# Nanobody recognition of a putative pre-16S rRNA nuclease

The target is a putative pre-16S rRNA nuclease from unclassified bacteria.

Target sequence: MAKILAIDWGEKKSGLAISDKEARFSFAYALLPSVGLEKEIKKIVKLEEISTVVLGRPRNMDGSLGSQAEKVFKFAEILSKEVNIPIKYEDETGTSSLVKSQMIKEGLHPEKNKDLIDKRAAQLILEGYLNEQNN

Starting nanobody, numbered sequentially along its chain: QVQLQESGGGLVQAGGSLRLSCAASGTISYSNAMGWYRQAPGKEREFVAAITNTGFTNYADSVKGRFTISRDNAKNTVYLQMNSLKPEDTAVYYCAVHELVPLPGKIYEYWGQGTQVTVSS

This is the structural model for those sequences.
Amino acid sequence: MAKILAIDWGEKKSGLAISDKEARFSFAYALLPSVGLEKEIKKIVKLEEISTVVLGRPRNMDGSLGSQAEKVFKFAEILSKEVNIPIKYEDETGTSSLVKSQMIKEGLHPEKNKDLIDKRAAQLILEGYLNEQNN
Amino acid sequence: QVQLQESGGGLVQAGGSLRLSCAASGTISYSNAMGWYRQAPGKEREFVAAITNTGFTNYADSVKGRFTISRDNAKNTVYLQMNSLKPEDTAVYYCAVHELVPLPGKIYEYWGQGTQVTVSS
């Protein structure tokens, strides 16, 4: 059993989430600049003993892959040269909207917590992946 | 620091139901999981169920389909609805909170004092 790292990749900043060693829980982990991210991910993979990286794969509302997904694929190619662990995908649709709705129910203002939105979006990506593994 | 108080344990006949509650006081980071563990006499503490701040749930195989975990984030309270109880569910049930302190990602654990659940045949 080893930890899983999820990445909500963006052009400027990327949200990260991490699981526990037994893949039972998920946690928001970090928000990092996307420039040079593959090098930081390499360090995190070693530090946290990550066994799998999960990349969010954005889809258009009609379910198709668009230009944002193509940018994620280019990042995945770069990352694969830095790490020797599996890189998997998890489809994401409406994740930011779901996070904002959850924050409002908790009494938090999404406009005042934009960094948290991005980190929680990564957490939802990871939870989607974990749910598929634990069925 | 976080303090946890369980309630809702007791004695019930096999096939019956109980609802456990656990209220957390103090400050909890925004990224956390709340859960239930149990320990029967002479056995190691075992995982029962957990729910994250975003609502993701995980269950031990032995309770899947019979137990339901839920939480109220505004109250920092987690619940365990236990249905179709069996004598082997007899244990002390502990509430737990897991929270991450990143870089390095350390997961801290806070534990309640436990509540006894006894299921008679």
């Amino acid at each position: 059993m080893a930890k899983i790292l999820a990445i909500d990749w963006g052009e400027k900043k990327s949200g990260l989430a991490i699981s526990d060693k037994e893949a039972r829980f998920s946690f928001a982990y970090a928000l990092l600049p996307s420039v040079g991210l593959e090098k930081e991910i390499k360090k995190i993979v070693k530090l946290e003993e990550i066994s799998t990286v999960v990349l969010g794969r954005p889809r258009n509302m009609d379910g198709s892959l668009g230009s944002q997904a193509e940018k994620v694929f280019k990042f995945a190619e770069i990352l694969s040269k830095e790490v020797n662990i599996p890189i998997k995908y998890e489809d994401e649709t409406g994740t930011s909207s779901l996070v904002k709705s959850q924050m409002i129910k908790e009494g938090l203002h999404p406009e005042k917590n934009k960094d948290l939105i991005d980190k929680r979006a990564a957490q939802l990506i990871l939870e989607g992946y974990l749910n598929e593994q634990n069925n | 620091q976080v303090q946890l108080q369980e309630s809702g344990g007791g004695l019930v006949q096999a096939g019956g139901s109980l609802r456990l509650s656990c209220a957390a006081s103090g400050t909890i980071s925004y990224s956390n999981a709340m859960g239930w563990y149990r320990q029967a006499p002479g056995k190691e503490r075992e995982f029962v169920a957990a729910i994250t701040n975003t609502g993701f749930t995980n269950y031990a195989d032995s309770v899947k389909g019979r137990f339901t975990i839920s939480r109220d984030n505004a109250k920092n309270t987690v619940y365990l609805q236990m249905n179709s109880l069996k004598p082997e569910d007899t244990a002390v049930y502990y509430c737990a909170v897991h929270e991450l302190v990143p870089l390095p990602g350390k997961i801290y654990e806070y534990w309640g004092q436990g509540t006894q659940v006894t299921v008679s045949s």

All structures and binding effects described here are computed, and none has been tested by experiment.

## Ser31 to Trp, Leu100 to Trp and Gly105 to Asn

According to the prediction, this mutant binds far worse than the starting nanobody, which remains the working design. Originally, Ser31 in CDR1 hydrogen-bonds to the backbone of target Ala28, while in CDR3 Leu100 rests on target Ile18, Phe27 and Tyr29 and the Gly105 backbone bonds to Lys3 and Glu48. The tryptophans may crowd this surface, but no reliable pose emerges.

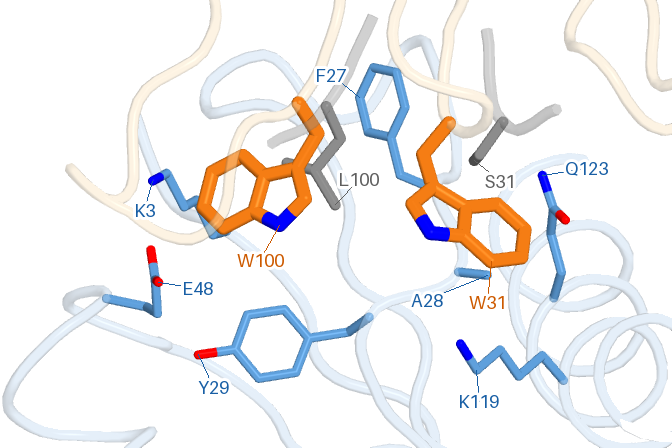
Ser31 to Trp and Leu100 to Trp near target Phe27, Ala28 and Tyr29, with old side chains gray, new ones orange and target residues blue. In every panel, a dashed line is a polar contact in that particular model; the description keeps to bonds found in a majority of the models.

## Asn53 to His and Asn58 to Asp

Following these CDR2 mutations, predicted binding is greatly reduced. Asn53 normally hydrogen-bonds to target Gln123, whereas Asn58 only grazes the target around Arg24. The mutant cannot be placed with confidence, so the cause is unresolved.

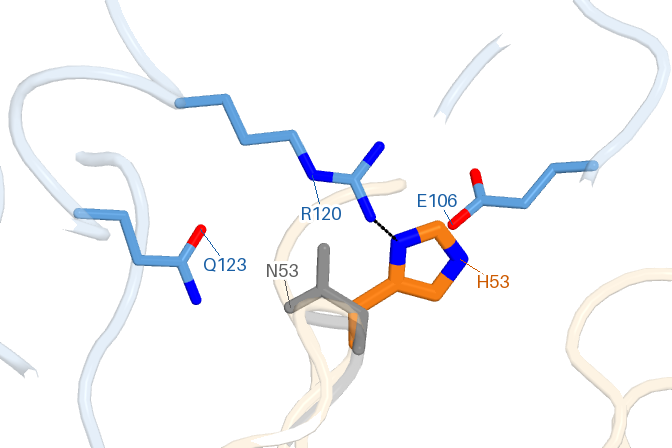
Asn53 to His near target Glu106, Arg120 and Gln123.

## Tyr30 to Thr, Asn58 to Gln and Pro102 to Leu

These mutations are expected to leave the complex about as stable, and are not adopted. Thr30 gives up most of the tyrosine's contact with target Leu116, the longer Gln58 settles against target Arg24, and Leu102 replaces proline on target Tyr29. Small gains and losses may cancel.

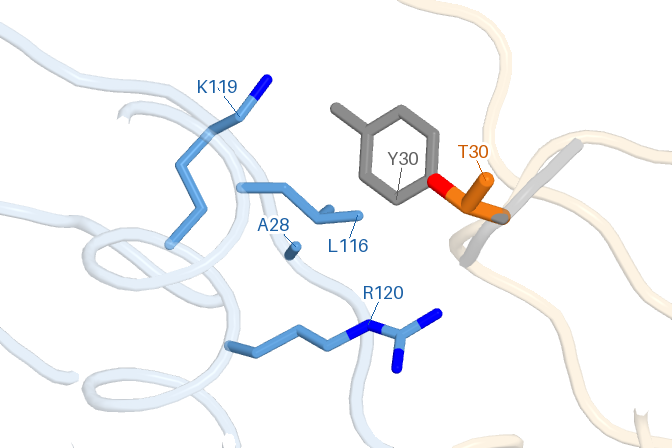
Tyr30 to Thr near target Leu116 and Arg120.

## Ser31 to Val and Pro104 to Ala

This mutant's computed binding is far weaker than that of the working design. Valine lacks a hydroxyl to offer the backbone of target Ala28, and alanine has less surface than proline for target Leu47. Without a dependable pose, both explanations are tentative.

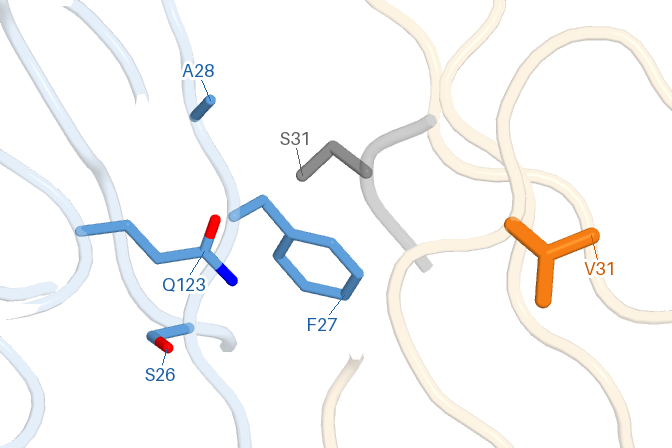
Ser31 to Val, laid onto the earlier pose, near target Phe27 and Ala28.

## Tyr30 to Phe, Ser31 to Asn and Thr54 to Leu

The prediction has this mutant binding worse than the working design. Phe30 moves from target Leu116 toward Glu106 and Leu108, and Asn31 bonds to target Gln123 instead of Ala28. Leu54 cannot reproduce the threonine's hydrogen bond to target Glu127. The new packing apparently fails to repay the lost bonds.

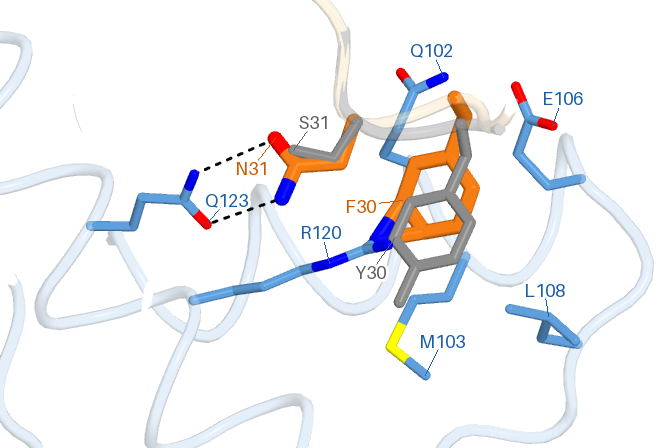
Tyr30 to Phe and Ser31 to Asn near target Glu106, Leu108 and Gln123, with the old binder laid onto the new pose.

## Asn53 to Leu, Phe56 to Leu and Leu103 to Ile

With these mutations, modeled binding is reduced. Leu53 leans on target Arg120 but forfeits the hydrogen bond to Gln123, a plausible cost on this polar helix face. Leu56 keeps the phenylalanine's target partners, Glu127, Leu130 and Asn131, and Ile103 stays on target Tyr29.

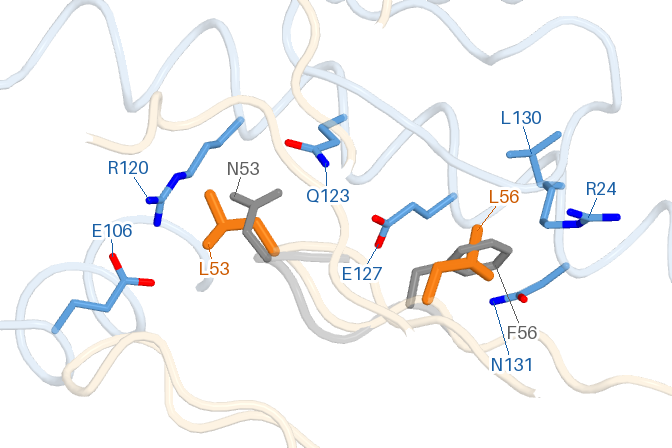
Phe56 to Leu and Asn53 to Leu near target Arg120, Gln123, Glu127 and Leu130.

## Asn53 to Asp and Leu103 to Tyr

This pair is expected to strengthen the complex, and the mutant becomes the working design. Asp53 preserves the hydrogen bond to target Gln123 and brings negative charge near Arg120. In CDR3, the broader Tyr103 covers target Ala30 as well as Tyr29. Either could outweigh the loss of Tyr30's contact with target Leu116.

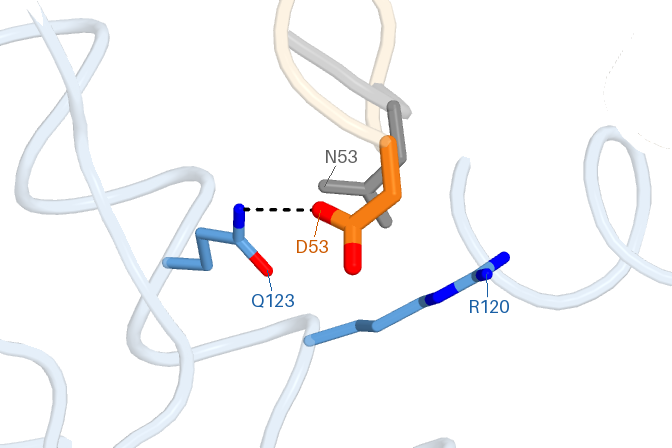
Asn53 to Asp near target Arg120 and Gln123.

## Asp53 to Gln and Phe56 to Tyr

Here computed binding is stronger than that of the working design, and both mutations are carried forward. Gln53 trades target Gln123 for a hydrogen bond to Glu106 and packing on Arg120. Tyr56 retains the ring's contacts and adds a hydrogen bond to target Asn134, suggesting that a hydroxyl suits this polar helix end.

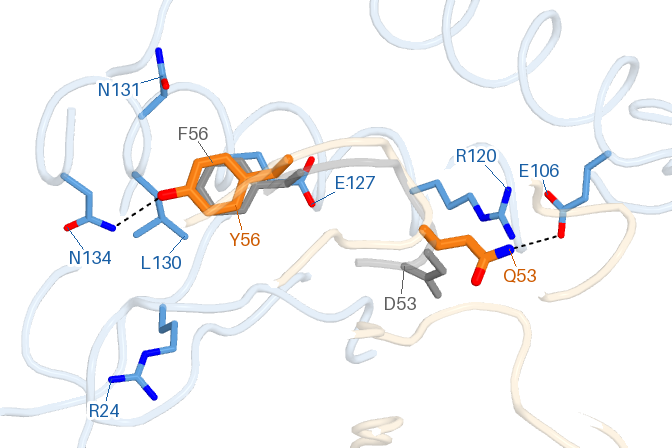
Phe56 to Tyr and Asp53 to Gln near target Glu106, Arg120 and Asn134.

## Ser31 to Arg, Gln53 to Asp and Pro104 to Arg

According to the prediction, this mutant binds better and so becomes the working design. Arg31 bonds to the backbone of target Tyr29 as well as Ala28, despite the like charge of nearby Lys119. Asp53 regains target Gln123 and forms a salt bridge with Arg120. Arg104 exchanges packing on target Leu47 for a bond from its own backbone to Glu48, which proline, lacking an amide hydrogen, cannot donate. The individual contributions cannot be separated.

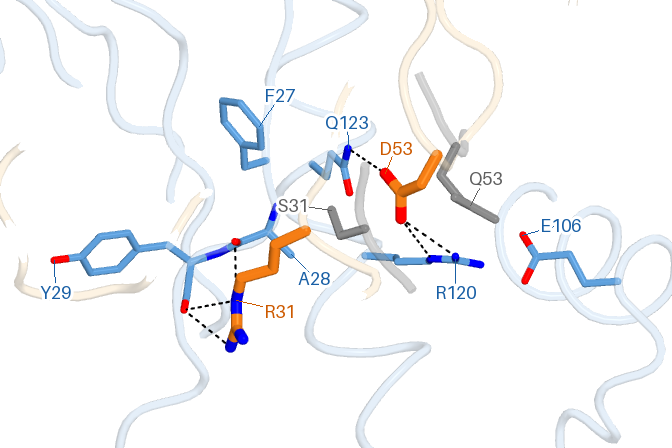
Ser31 to Arg and Gln53 to Asp near target Ala28, Tyr29, Arg120 and Gln123.

## Ala33 to Ser and Tyr103 to Glu

Following these mutations, predicted binding falls sharply. Ser33 still touches target Phe25, as alanine does. Tyr103 by now lies against target Tyr29, Ile44 and Leu47, but Glu103 makes no lasting contact. A carboxylate probably fits poorly on this hydrophobic patch beside the acidic Glu48.

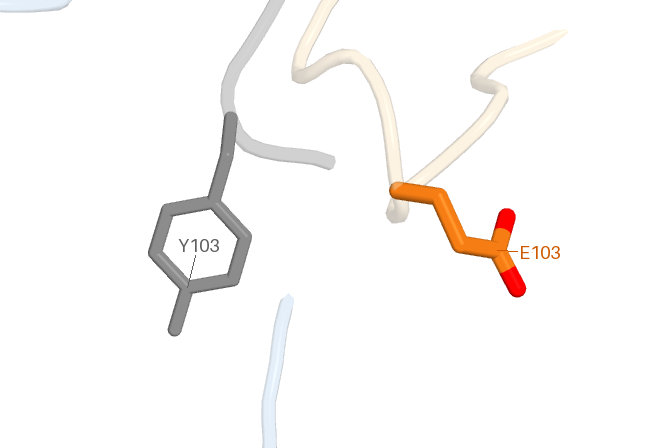
Tyr103 to Glu, with the old binder laid onto the new pose and no target residue close enough to draw.

## Asp53 to Ser, His98 to Gly and Lys106 to Leu

These mutations are expected to weaken the complex greatly. Serine removes the charge that pairs with target Arg120, and glycine removes the CDR3 ring lying on target Phe25 and Phe27. Lys106 has only marginal contacts to lose. No trustworthy pose is available to apportion the damage.

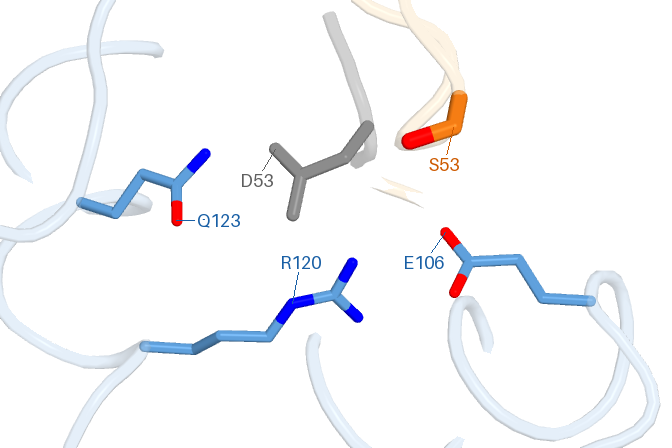
Asp53 to Ser near target Arg120 and Gln123.

## Pro102 to Ile, Gly105 to Asn and Lys106 to Asp

This CDR3 mutant's modeled binding is weaker than that of the working design. Ile102 remains on target Tyr29, and Asn105 keeps the backbone bond to target Glu48 while adding hydrogen bonds to Lys3 and Glu49. The contacts do not explain the decline, though Asp106 does place negative charge near target Glu48.

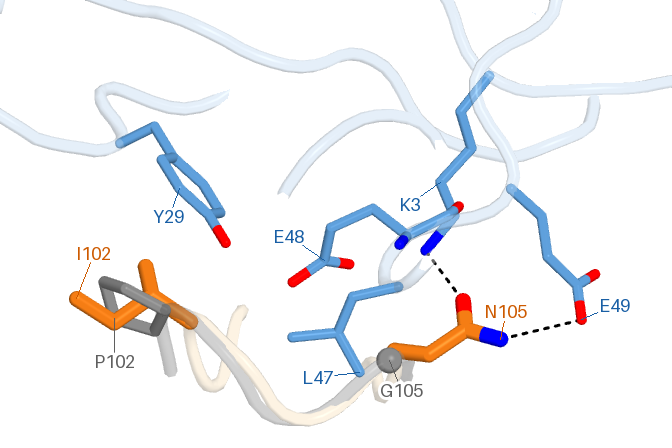
Gly105 to Asn and Pro102 to Ile near target Lys3, Tyr29, Glu48 and Glu49.

## Tyr30 to Ile, Thr54 to Ser and Ile107 to Val

The prediction has this mutant binding far worse. Ile30 still meets target Leu116. Ser54 keeps the hydrogen bond to target Glu127 but loses the threonine's packing on Arg120 and Gln123, and Val107 holds target Phe27 but no longer reaches Asp20. Each of these two lacks a methyl group, which may loosen the fit.

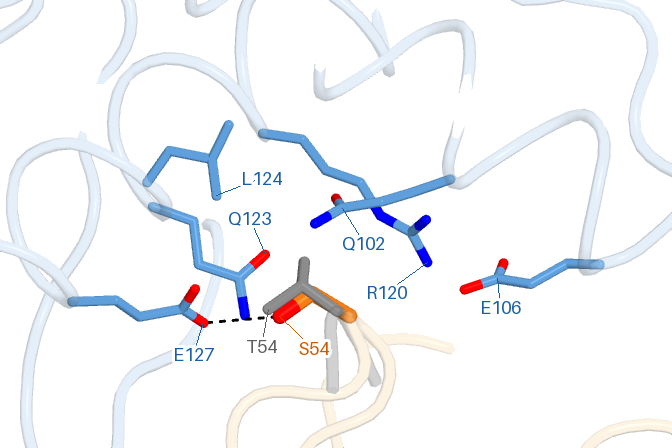
Thr54 to Ser near target Arg120, Gln123 and Glu127.

## Asp53 to Met, Tyr56 to Thr and Asn58 to Thr

With these CDR2 mutations, computed binding is greatly reduced. Met53 loses the bonds to target Arg120 and Gln123. Thr56 hydrogen-bonds to target Glu127 but abandons Asn131, and Thr58 lacks the bond that Asn58 makes to the backbone of target Arg24 in the working design. The loop appears to lose much of its grip.

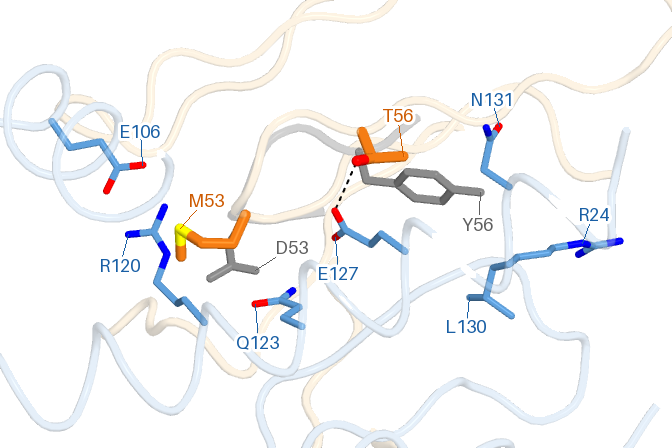
Tyr56 to Thr and Asp53 to Met near target Arg120, Glu127 and Asn131.

## Leu100 to Arg and Arg104 to Tyr

This pair is expected to weaken the complex substantially. Arg100 keeps the leucine's partners and forms a salt bridge with target Glu48, but brings positive charge onto a hydrophobic surface near Lys3. Tyr104 rests on target Leu47 and loses the backbone bond to Glu48. The cost of partly burying a charge may exceed the salt bridge's benefit.

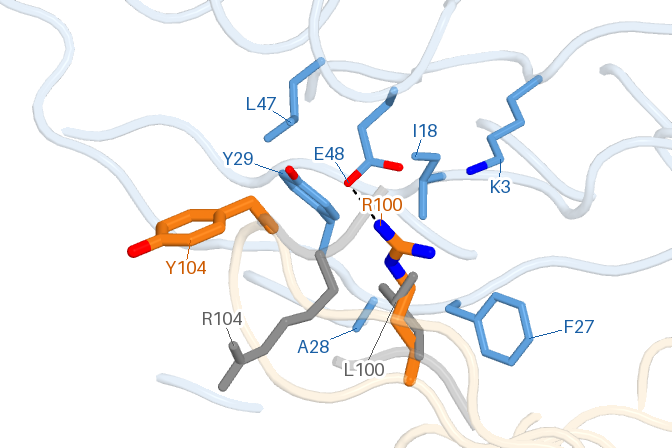
Leu100 to Arg and Arg104 to Tyr near target Lys3, Ile18, Leu47 and Glu48.

## Thr54 to Ser and His98 to Asn

Here predicted binding is far weaker than that of the working design, and the pose is uncertain. Serine lacks the threonine's methyl group near target Arg120 and Gln123, and asparagine offers no ring to target Phe25 and Phe27. Both mutations may remove useful packing.

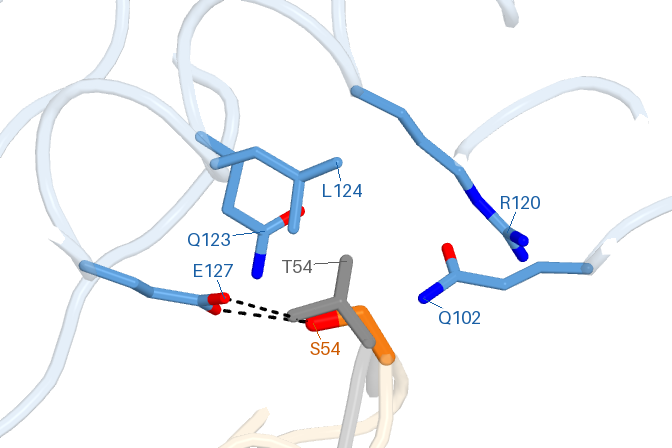
Thr54 to Ser near target Arg120, Gln123 and Glu127.

## Tyr56 to Gly and Asn58 to Tyr

According to the prediction, this mutant binds far worse. Tyr58 packs on target Arg24 and Phe25 and bonds to Ser26 and Glu127, but Gly56 surrenders target Asn131. Binder Arg31 also loses its bonds to the target backbone. The relocated ring apparently cannot compensate.

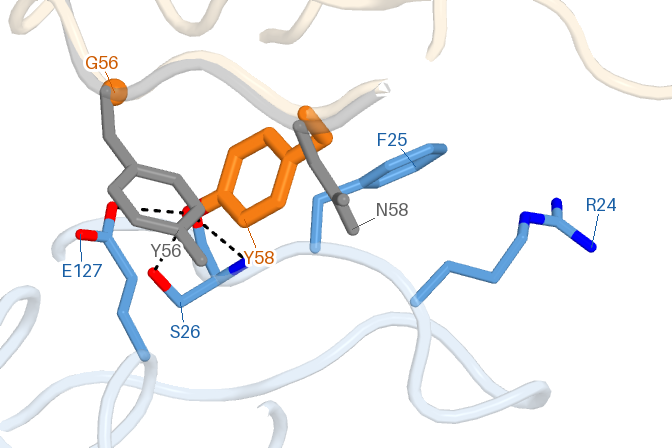
Asn58 to Tyr and Tyr56 to Gly near target Arg24, Ser26 and Glu127, with the old binder laid onto the new pose.

## Arg31 to Lys and Thr54 to Val

Following these mutations, modeled binding is reduced. Lys31 touches target Ala28 and Tyr29 without the arginine's hydrogen bonds. Val54 matches threonine in shape but has no hydroxyl for target Glu127, and binder Thr52 loses that partner too. Similar charge or shape seems insufficient here.

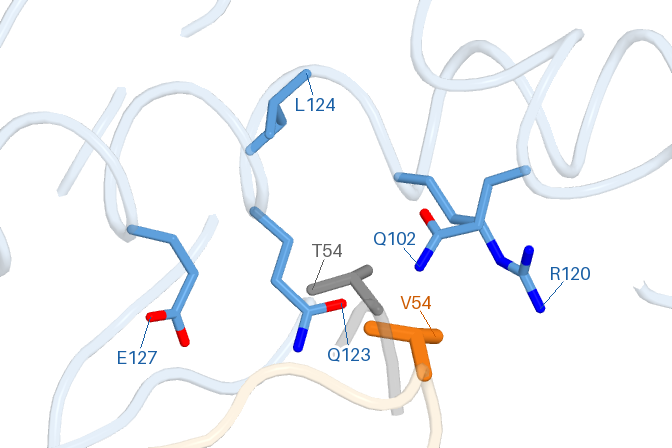
Thr54 to Val near target Arg120, Gln123 and Glu127.

## What the target asks of a binder

The best design carries Ser31 to Arg, Asn53 to Asp, Phe56 to Tyr, Leu103 to Tyr and Pro104 to Arg. It has a confidently modeled interface and is predicted to bind far better than the starting nanobody.

Final sequence: QVQLQESGGGLVQAGGSLRLSCAASGTISYRNAMGWYRQAPGKEREFVAAITDTGYTNYADSVKGRFTISRDNAKNTVYLQMNSLKPEDTAVYYCAVHELVPYRGKIYEYWGQGTQVTVSS

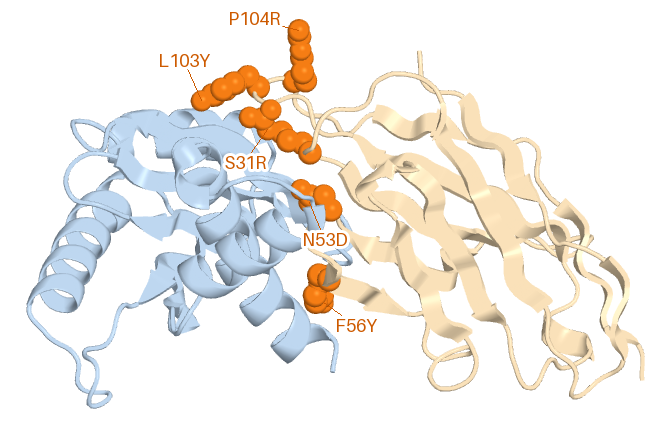
The final complex, with the target pale blue, the binder pale orange and side chains that differ from the start as orange spheres.

Because every mutant combines changes, preferences at single positions are inferences. Along the target helix from Arg120 to Asn131, the predictions favor a polar CDR2. Binder Asp53 pairs with Arg120 and Gln123, although glutamine also features in an improved mutant. Thr54 supplies both packing and a hydroxyl that joins Thr52 in bonding to target Glu127, and Tyr56 reaches target Asn131.

On the target strand from Phe27 to Tyr29 and the neighboring Phe25, the predictions favor binder Arg31 as a donor to the backbone, with the His98 ring and hydrophobic Leu100 and Ile107 covering the aromatic side chains. Binder Tyr103 suits target Tyr29, Ile44 and Leu47, while the backbone of binder residues 103 to 105 engages target Glu48.

The predictions disfavor mutants with hydrophobic residues at binder position 53, replacements for Thr54, smaller side chains at 56 or 98, or charges at 100 or 103. New hydrogen bonds and salt bridges offer no assurance of better predicted binding, especially when established contacts are lost.